The target is an RlpA-like protein double-psi beta-barrel domain-containing protein from Sordariomycetes: MTYYDLGLGSCGLDDSGKDDTDSIVALSHLQMGEQSNDNPFCGRTISIRMGDKMTEATVRDKCMGCATEDIDVSKAVFNDLVGSLDAGRVRVEWWFN

The starting design is a 63-residue minibinder: MEYVEISFDKAIELLREGIRVYISDGEGEPEIMNKAIVEILTDEELRRPYKNLRFFILKDQLQ

Predicted structure:
């Protein structure tokens, strides 16, 4: 799990300025395929667990640089699980709800 | 490892049967395809093949 700066997502929604408030995830293009706004994964939720901490995020974007099961999350999600941004990358378990 | 390339339609069929399928964008090594694609998506949502992506199984899965 990594984090990124929110903006106009591949699901066609503008998430600019929501980095610290909204629970958003970008999934790998190897999972989402080439579809943009009408991508069938858009709007679905995942659960993310790190140790004894767990949170939820909504799929609103696509990660072109991610490995198949890597996720790239809003800063809000990363901070909720990790407590800071300093690690940059952490191992998590996640699944579709 | 030896990979055998398969079509998108065959990849979906095999994933539904619980067989491990691999995916690649043509760069680097094939990666395990996430079975969530067949567990989450409807048949209509799966009508559009994943263009520019290639699908594989391991040759050992044929024995």
């Amino acid at each position: 799990m990594t984090y990124y700066d929110l903006g106009l997502g591949s699901c066609g929604l503008d998430d600019s300025g929501k980095d610290d408030t909204d629970s958003i995830v970008a999934l790998s293009h190897l999972q989402m395929g080439e579809q943009s706004n009408d991508n069938p994964f858009c709007g679905r939720t995942i659960s993310i667990r790190m140790g004894d901490k767990m949170t939820e995020a909504t799929v609103r974007d696509k990660c072109m640089g991610c490995a198949t099961e890597d996720i790239d999350v809003s800063k809000a999600v990363f901070n909720d699980l990790v407590g800071s941004l300093d690690a940059g990358r952490v191992r998590v378990e996640w699944w579709f709800n | 490892m030896e990979y055998v390339e398969i079509s998108f339609d065959k990849a979906i069929e095999l994933l539904r049967e619980g067989i491990r399928v691999y995916i690649s964008d043509g760069e680097g090594e094939p990666e395990i395809m996430n079975k969530a694609i067949v567990e989450i998506l409807t048949d209509e949502e799966l009508r559009r093949p994943y263009k520019n992506l290639r699908f594989f199984i391991l040759k050992d899965q044929l024995q």

The binder sits against a target helix spanning H29 to M32, the following loop residues G33 and E34, and a second loop at A67 and T68. Target P40, F41 and F96 offer nonpolar surface, with a positive charge at R44. All structures and outcomes here are computed predictions, and no binding has been measured.

Each mutant is compared with the parent sequence, the best design so far. Residues belong to the binder unless marked as the target's.

## Mutant 1

What follows from I to L at position 37, R to N at position 48 and K to L at position 51?

Result: The combination is computed to be unfavorable. In the parent, I37 in helix 2 rests against target Q31, while R48 grazes target Q35 and D38, and K51 grazes target E34. The mutant cannot be placed reliably. Removing two positive charges near acidic residues may contribute, but no mutation is tested alone.

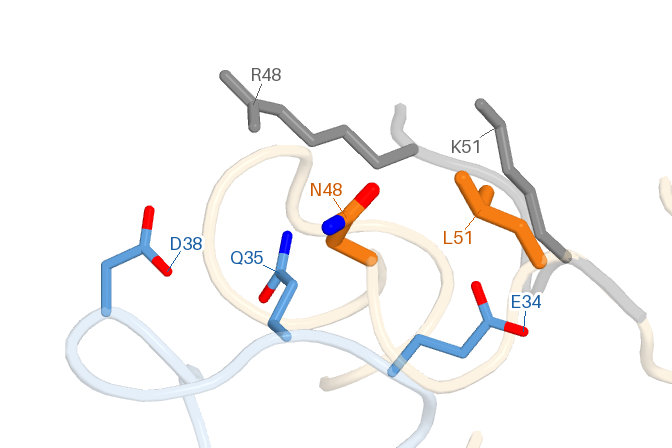
R to N at position 48 and K to L at position 51 are overlaid on the parent pose, with old side chains gray, new ones orange, and target E34, Q35 and D38 blue. Only one of the repeated predictions is pictured each time, with dashes for its possible hydrogen bonds; the discussion ignores those that don't recur across predictions.

## Mutant 2

How do three loop mutations fare: E to K at position 31, L to F at position 41 and N to K at position 52?

Result: They are computed to be unfavorable. The parent's E31 hydrogen bonds to target T68, N52 does so to target E34, and L41 lies against target P40 and F41. No dependable pose emerges for the mutant. Lysine cannot accept hydrogen bonds as glutamate does, and phenylalanine may crowd position 41.

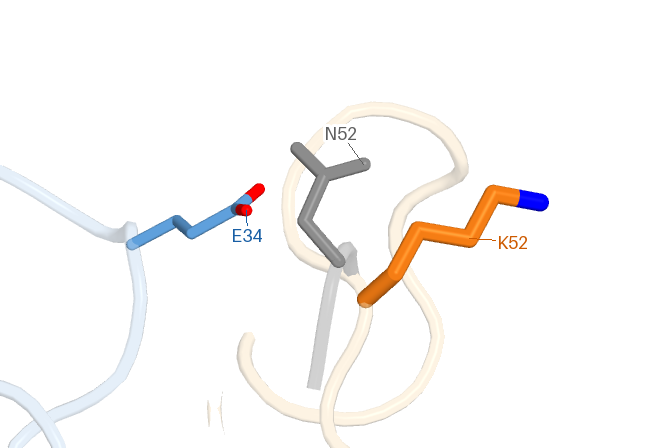
N to K at position 52 is overlaid on the parent pose beside target E34.

## Mutant 3

What is the effect of E to M at position 45, Y to R at position 50 and K to S at position 51?

Result: The effect is computed to be unfavorable. In the parent's helix 3, E45 forms a salt bridge with target R44, and Y50 hydrogen bonds to the backbone of target Q31 while covering target M32 and G33. Losing the charge or the ring could matter, though the new arrangement is too uncertain to tell.

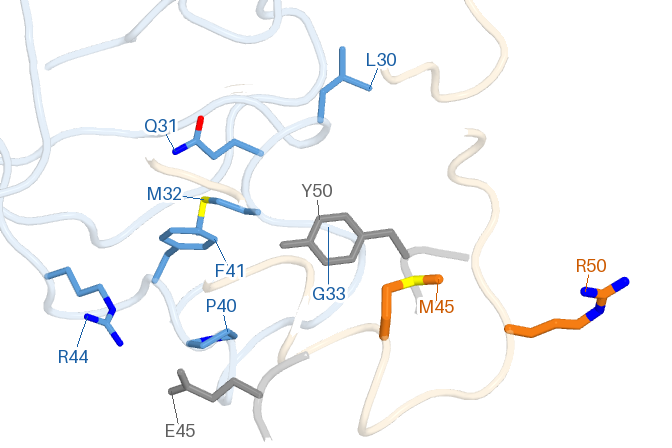
Y to R at position 50 and E to M at position 45 appear on the parent pose with target Q31, M32, G33, P40 and R44.

## Mutant 4

What happens with I to L at position 23, N to F at position 34 and I to V at position 37?

Result: This mutant is computed to be unfavorable, and its placement is doubtful. In the parent, I23 in strand 2 meets target L30, while N34 and I37 meet target Q31. Phenylalanine cannot reproduce the side-chain hydrogen bond from loop residue N34, and its bulk may fit poorly.

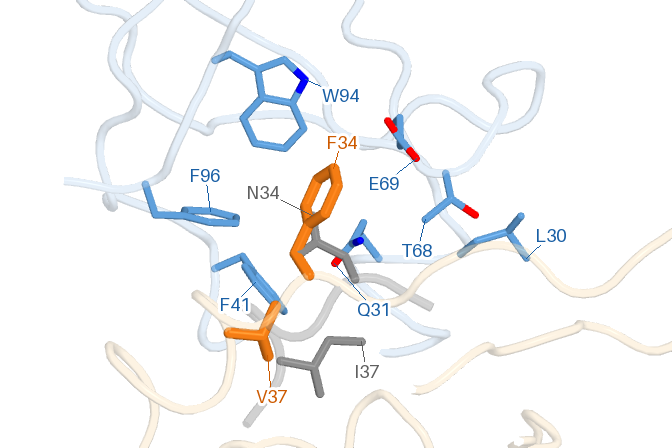
N to F at position 34 and I to V at position 37 are shown with target Q31, F41, W94 and F96.

## Mutant 5

How does the design respond to I to V at position 6 and E to D at position 45?

Result: The pair is computed to be unfavorable, with no trustworthy pose. Loop residue I6 has no lasting target contact, whereas E45 reaches target P40 and R44. Aspartate keeps the charge but is one carbon shorter, which may matter in this parent. An effect of V6 on the fold is also possible.

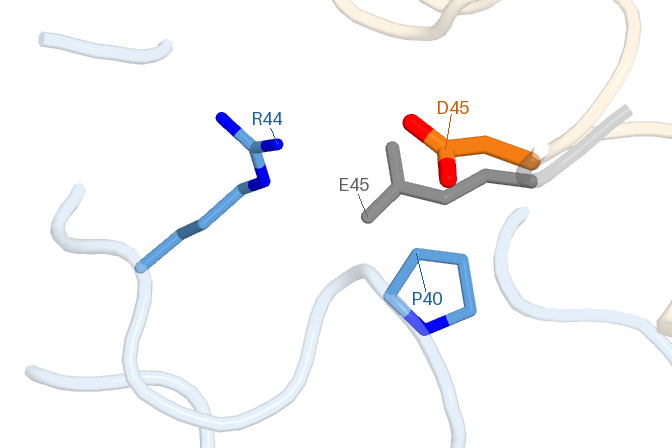
E to D at position 45 is shown with target P40 and R44.

## Mutant 6

What comes of I to N at position 23, D to N at position 25 and R to H at position 48?

Result: Together they are computed to be unfavorable. The parent sets I23 against target L30 and loop residue D25 against target H29, with R48 at the fringe. The new contacts are unresolved, but a polar asparagine at position 23 plausibly disturbs hydrophobic packing around strand 2.

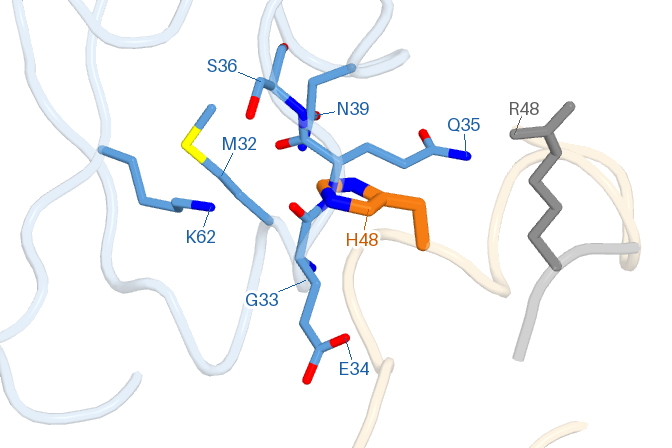
R to H at position 48 is superimposed on the parent pose near target E34, Q35 and S36.

## Mutant 7

Where do D to L at position 25, E to R at position 45 and N to G at position 52 lead?

Result: The outcome is computed to be unfavorable, and the binder's position is uncertain. Arginine puts a like charge where E45 pairs with target R44, and glycine removes the side chain that bonds to target E34. Either could be costly, as could altering the contact with target H29 at position 25.

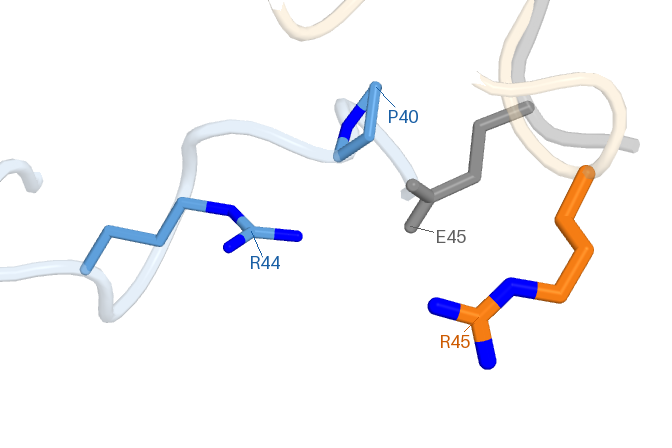
E to R at position 45 is overlaid on the parent pose beside target P40 and R44.

## Mutant 8

What do I to V at position 32, E to I at position 45 and R to P at position 48 do?

Result: This set is computed to be unfavorable and yields no reliable complex. The parent's I32 and R48 only brush the target. Isoleucine cannot keep the salt bridge to target R44, and proline, lacking a backbone NH, may distort helix 3.

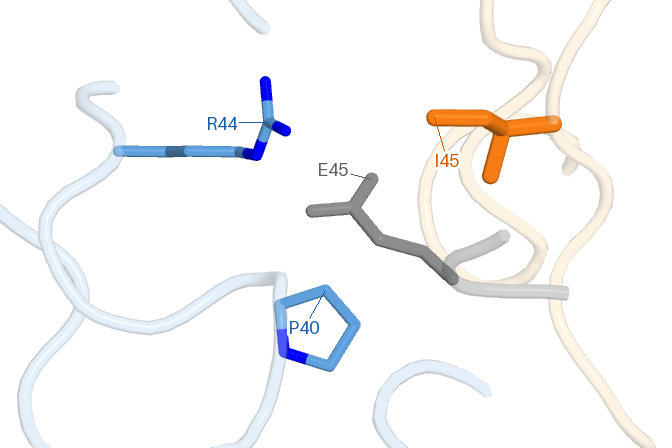
E to I at position 45 appears on the parent pose with target P40 and R44.

## Mutant 9

What follows from L to V at position 41 and P to A at position 49?

Result: The pair is computed to be favorable, and this mutant becomes the parent sequence. V41 keeps leucine's contacts with target P40 and F41. Where P49 has no steady contact, A49 in helix 3 rests on target P40 and forms a backbone-to-backbone hydrogen bond with target E34. Replacing proline restores an NH and relaxes the backbone, which may allow that bond, although the mutations are not separated.

Elsewhere, I37 and L46 gain packing against target F41. The packing of I23 on target L30 and of A36 on target F96 is lost, as is the salt bridge from E45 to target R44.

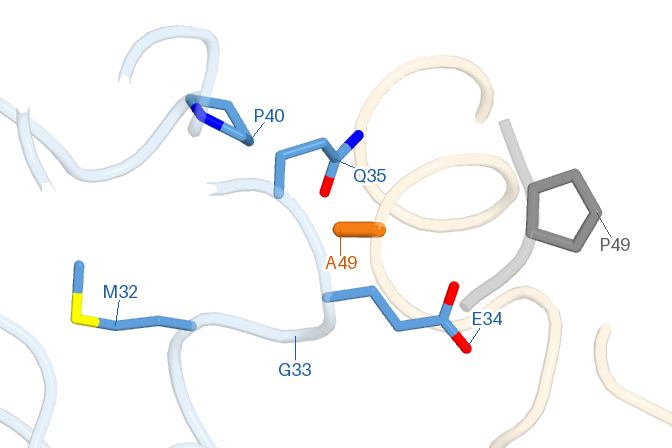
P to A at position 49 is shown near target E34 and P40, with the old binder laid onto the new pose.

## Mutant 10

In helix 2, how do K to P at position 35, A to G at position 36 and I to V at position 37 fare?

Result: Computed to be favorable as a group, all three are carried forward. Positions 35 and 36 have no persistent target contact before or after, and V37 meets target F41 just as isoleucine does. The contacts do not explain the gain.

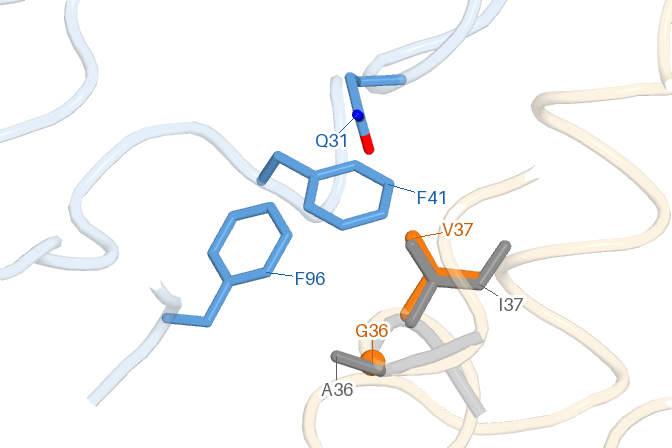
I to V at position 37 and A to G at position 36 are shown with target Q31, F41 and F96.

## Mutant 11

What happens with R to A at position 48 and K to E at position 51?

Result: The change is computed to be unfavorable. Both positions lose their faint contact with target E34, which the added negative charge might repel. Hydrogen bonds from E31 to target T68 and from N34 to target Q31 also disappear, although D25 gains target L30 and I32 gains target T68 and E69.

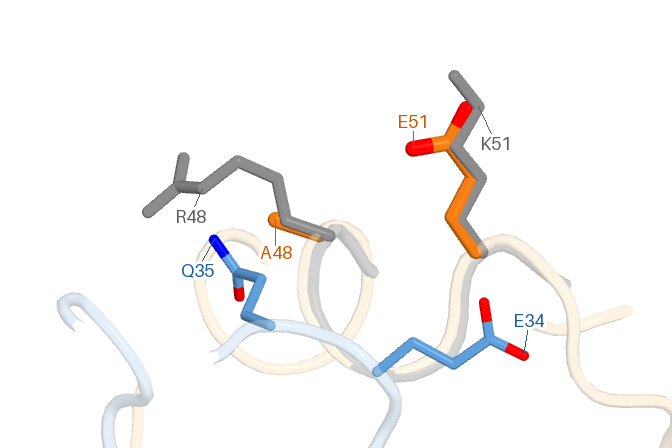
R to A at position 48 and K to E at position 51 appear beside target E34 and Q35.

## Mutant 12

What is the effect of I to L at position 23, R to A at position 48 and Y to H at position 50?

Result: These mutations are computed to be unfavorable. L23 gains packing against target L30, and A48 only skims target Q35. H50 keeps the hydrogen bond to the backbone of target Q31 but loses tyrosine's packing on target Q31 and G33, suggesting that the larger ring is useful. The peripheral shifts of mutant 11 recur, and D25 loses a hydrogen bond to target H29.

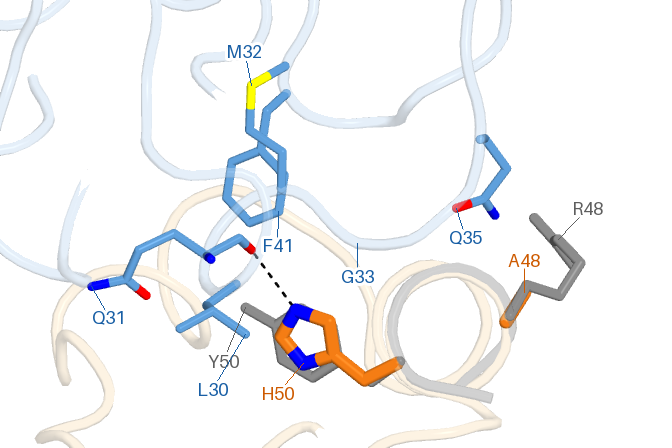
Y to H at position 50 and R to A at position 48 are shown with target Q31, G33 and Q35.

## Mutant 13

What comes of I to V at position 23, E to L at position 31 and I to A at position 40?

Result: The mutant is computed to be strongly unfavorable, with no credible pose. The parent's I23 makes only glancing contact, but I40 in helix 2 nestles against target F41, R44 and F96, a surface alanine is probably too small to cover. Leucine also cannot make the hydrogen bonds from E31 to target T68. Either loss could dominate.

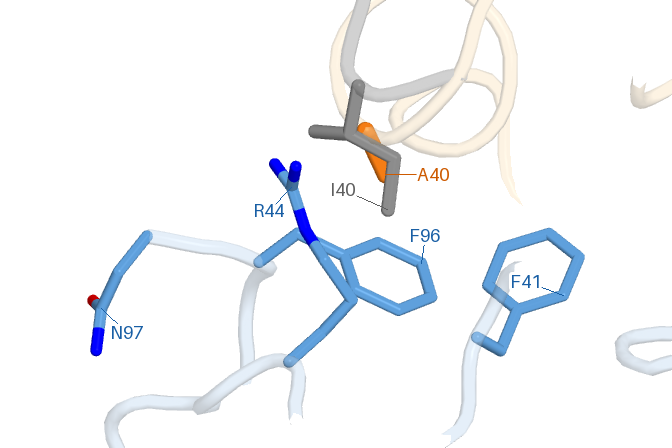
I to A at position 40 is shown with target F41, R44, F96 and N97.

## Mutant 14

How does the design respond to I to T at position 40, E to D at position 45 and A to Q at position 49?

Result: The response is computed to be highly unfavorable, and the new contacts cannot be assigned. Threonine brings a smaller, polar side chain to where I40 meets target F41 and F96. E45 and A49 both touch target P40, and glutamine may be too large for the close backbone approach at position 49.

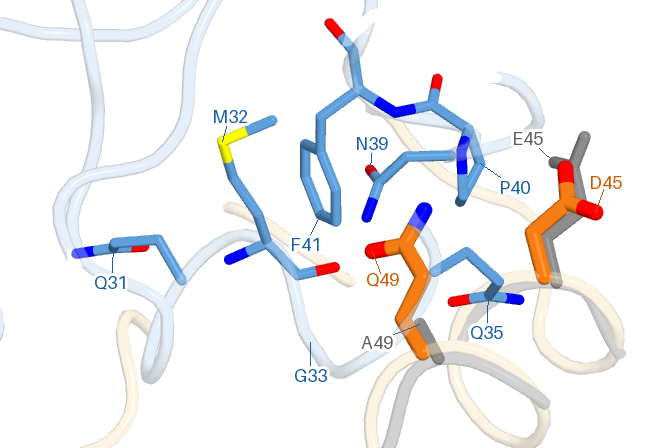
A to Q at position 49 and E to D at position 45 are overlaid on the parent pose near target Q35, N39 and P40.

## Mutant 15

What do R to P at position 48 and Y to K at position 50 do?

Result: Jointly they are computed to be very unfavorable, leaving the pose undetermined. R48 has only light contact with target E34 and Q35, so proline may act by straining helix 3. Flexible lysine is probably a poor substitute for the flat ring that Y50 lays against target Q31 and G33.

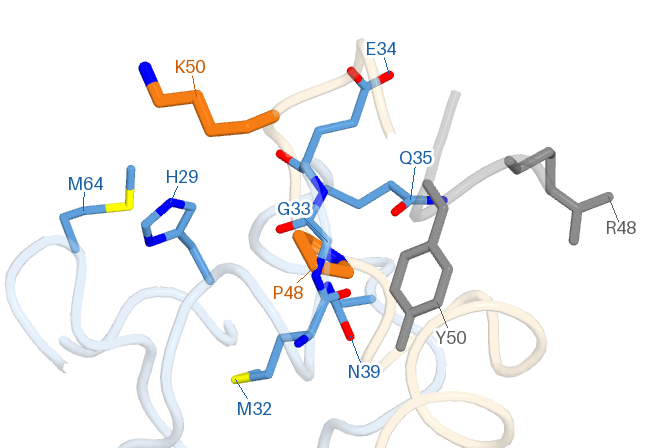
Y to K at position 50 and R to P at position 48 appear on the parent pose with target M32, G33, E34 and Q35.

## Mutant 16

Where do M to L at position 33, R to Q at position 48 and D to E at position 60 lead?

Result: The trio is computed to be favorable and enters the parent sequence. Loop residue L33 now grazes target Q31, Q48 brushes target Q35 but no longer E34, and E60 stays out of contact. D25 gains packing on target L30, while I32 and N34 gain backbone hydrogen bonds to target T68 and Q31, respectively. Side-chain bonds to target H29, T68 and Q31 are lost. Similar shifts occur in mutants 11 and 12, so they do not by themselves explain the gain.

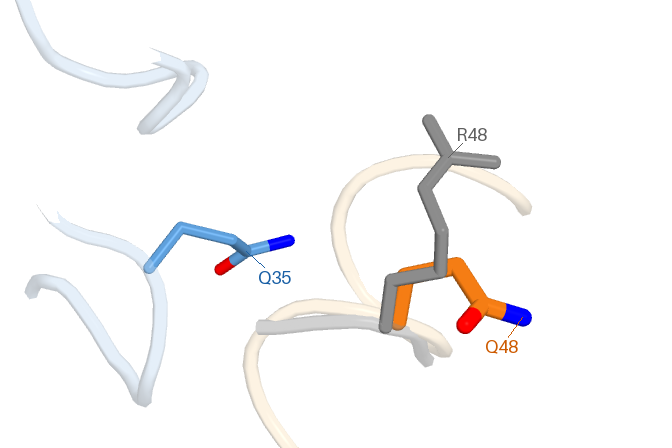
R to Q at position 48 is shown beside target Q35.

## Mutant 17

What happens with Y to F at position 22, E to D at position 45 and Q to D at position 61?

Result: This combination is computed to be favorable and is kept. Position 22 in strand 2 and loop position 61 make no stable target contact, and D45 rests on target P40 as glutamate does, so the contacts leave the gain unexplained. Unlike in mutant 5, there is no salt bridge to lose, which may make aspartate acceptable.

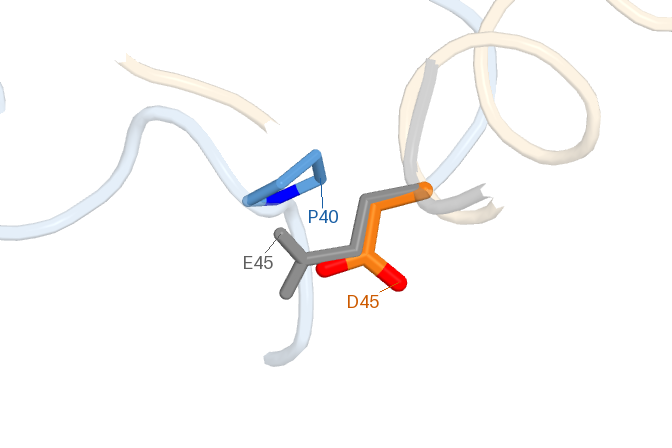
E to D at position 45 is shown beside target P40.

## What the target wants

The best design is mutant 17, computed to be far more favorable than the start: MEYVEISFDKAIELLREGIRVFISDGEGEPEILNPGVVEIVTDEDLRQAYKNLRFFILKEDLQ

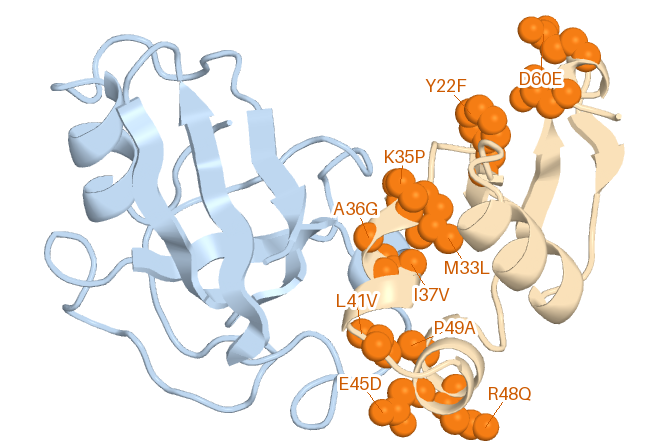
The final complex shows the target in pale blue and the binder in pale orange, with side chains that differ from the start as orange spheres.

The predictions favor aliphatic side chains over the patch formed by target P40, F41 and F96, supplied in the confidently modelled final complex by V37, I40, V41 and L46. Beside these, they favor a small residue at position 49 whose backbone can bond to target E34, and tyrosine at position 50 to both bond and pack at target Q31.

Polar contacts complete the modelled interface. E31 and the backbone of I32 hold target T68, N52 bonds to target E34, and N34 bonds through its backbone to target Q31 while lying against target W94 and F96. A salt bridge to target R44 appears dispensable.

Because every mutant combines mutations, the things to avoid are inferences. The predictions lean against a small or polar residue at position 40, proline at 48 or 49, a long side chain at 49, and replacement of E31, Y50, K51 or N52.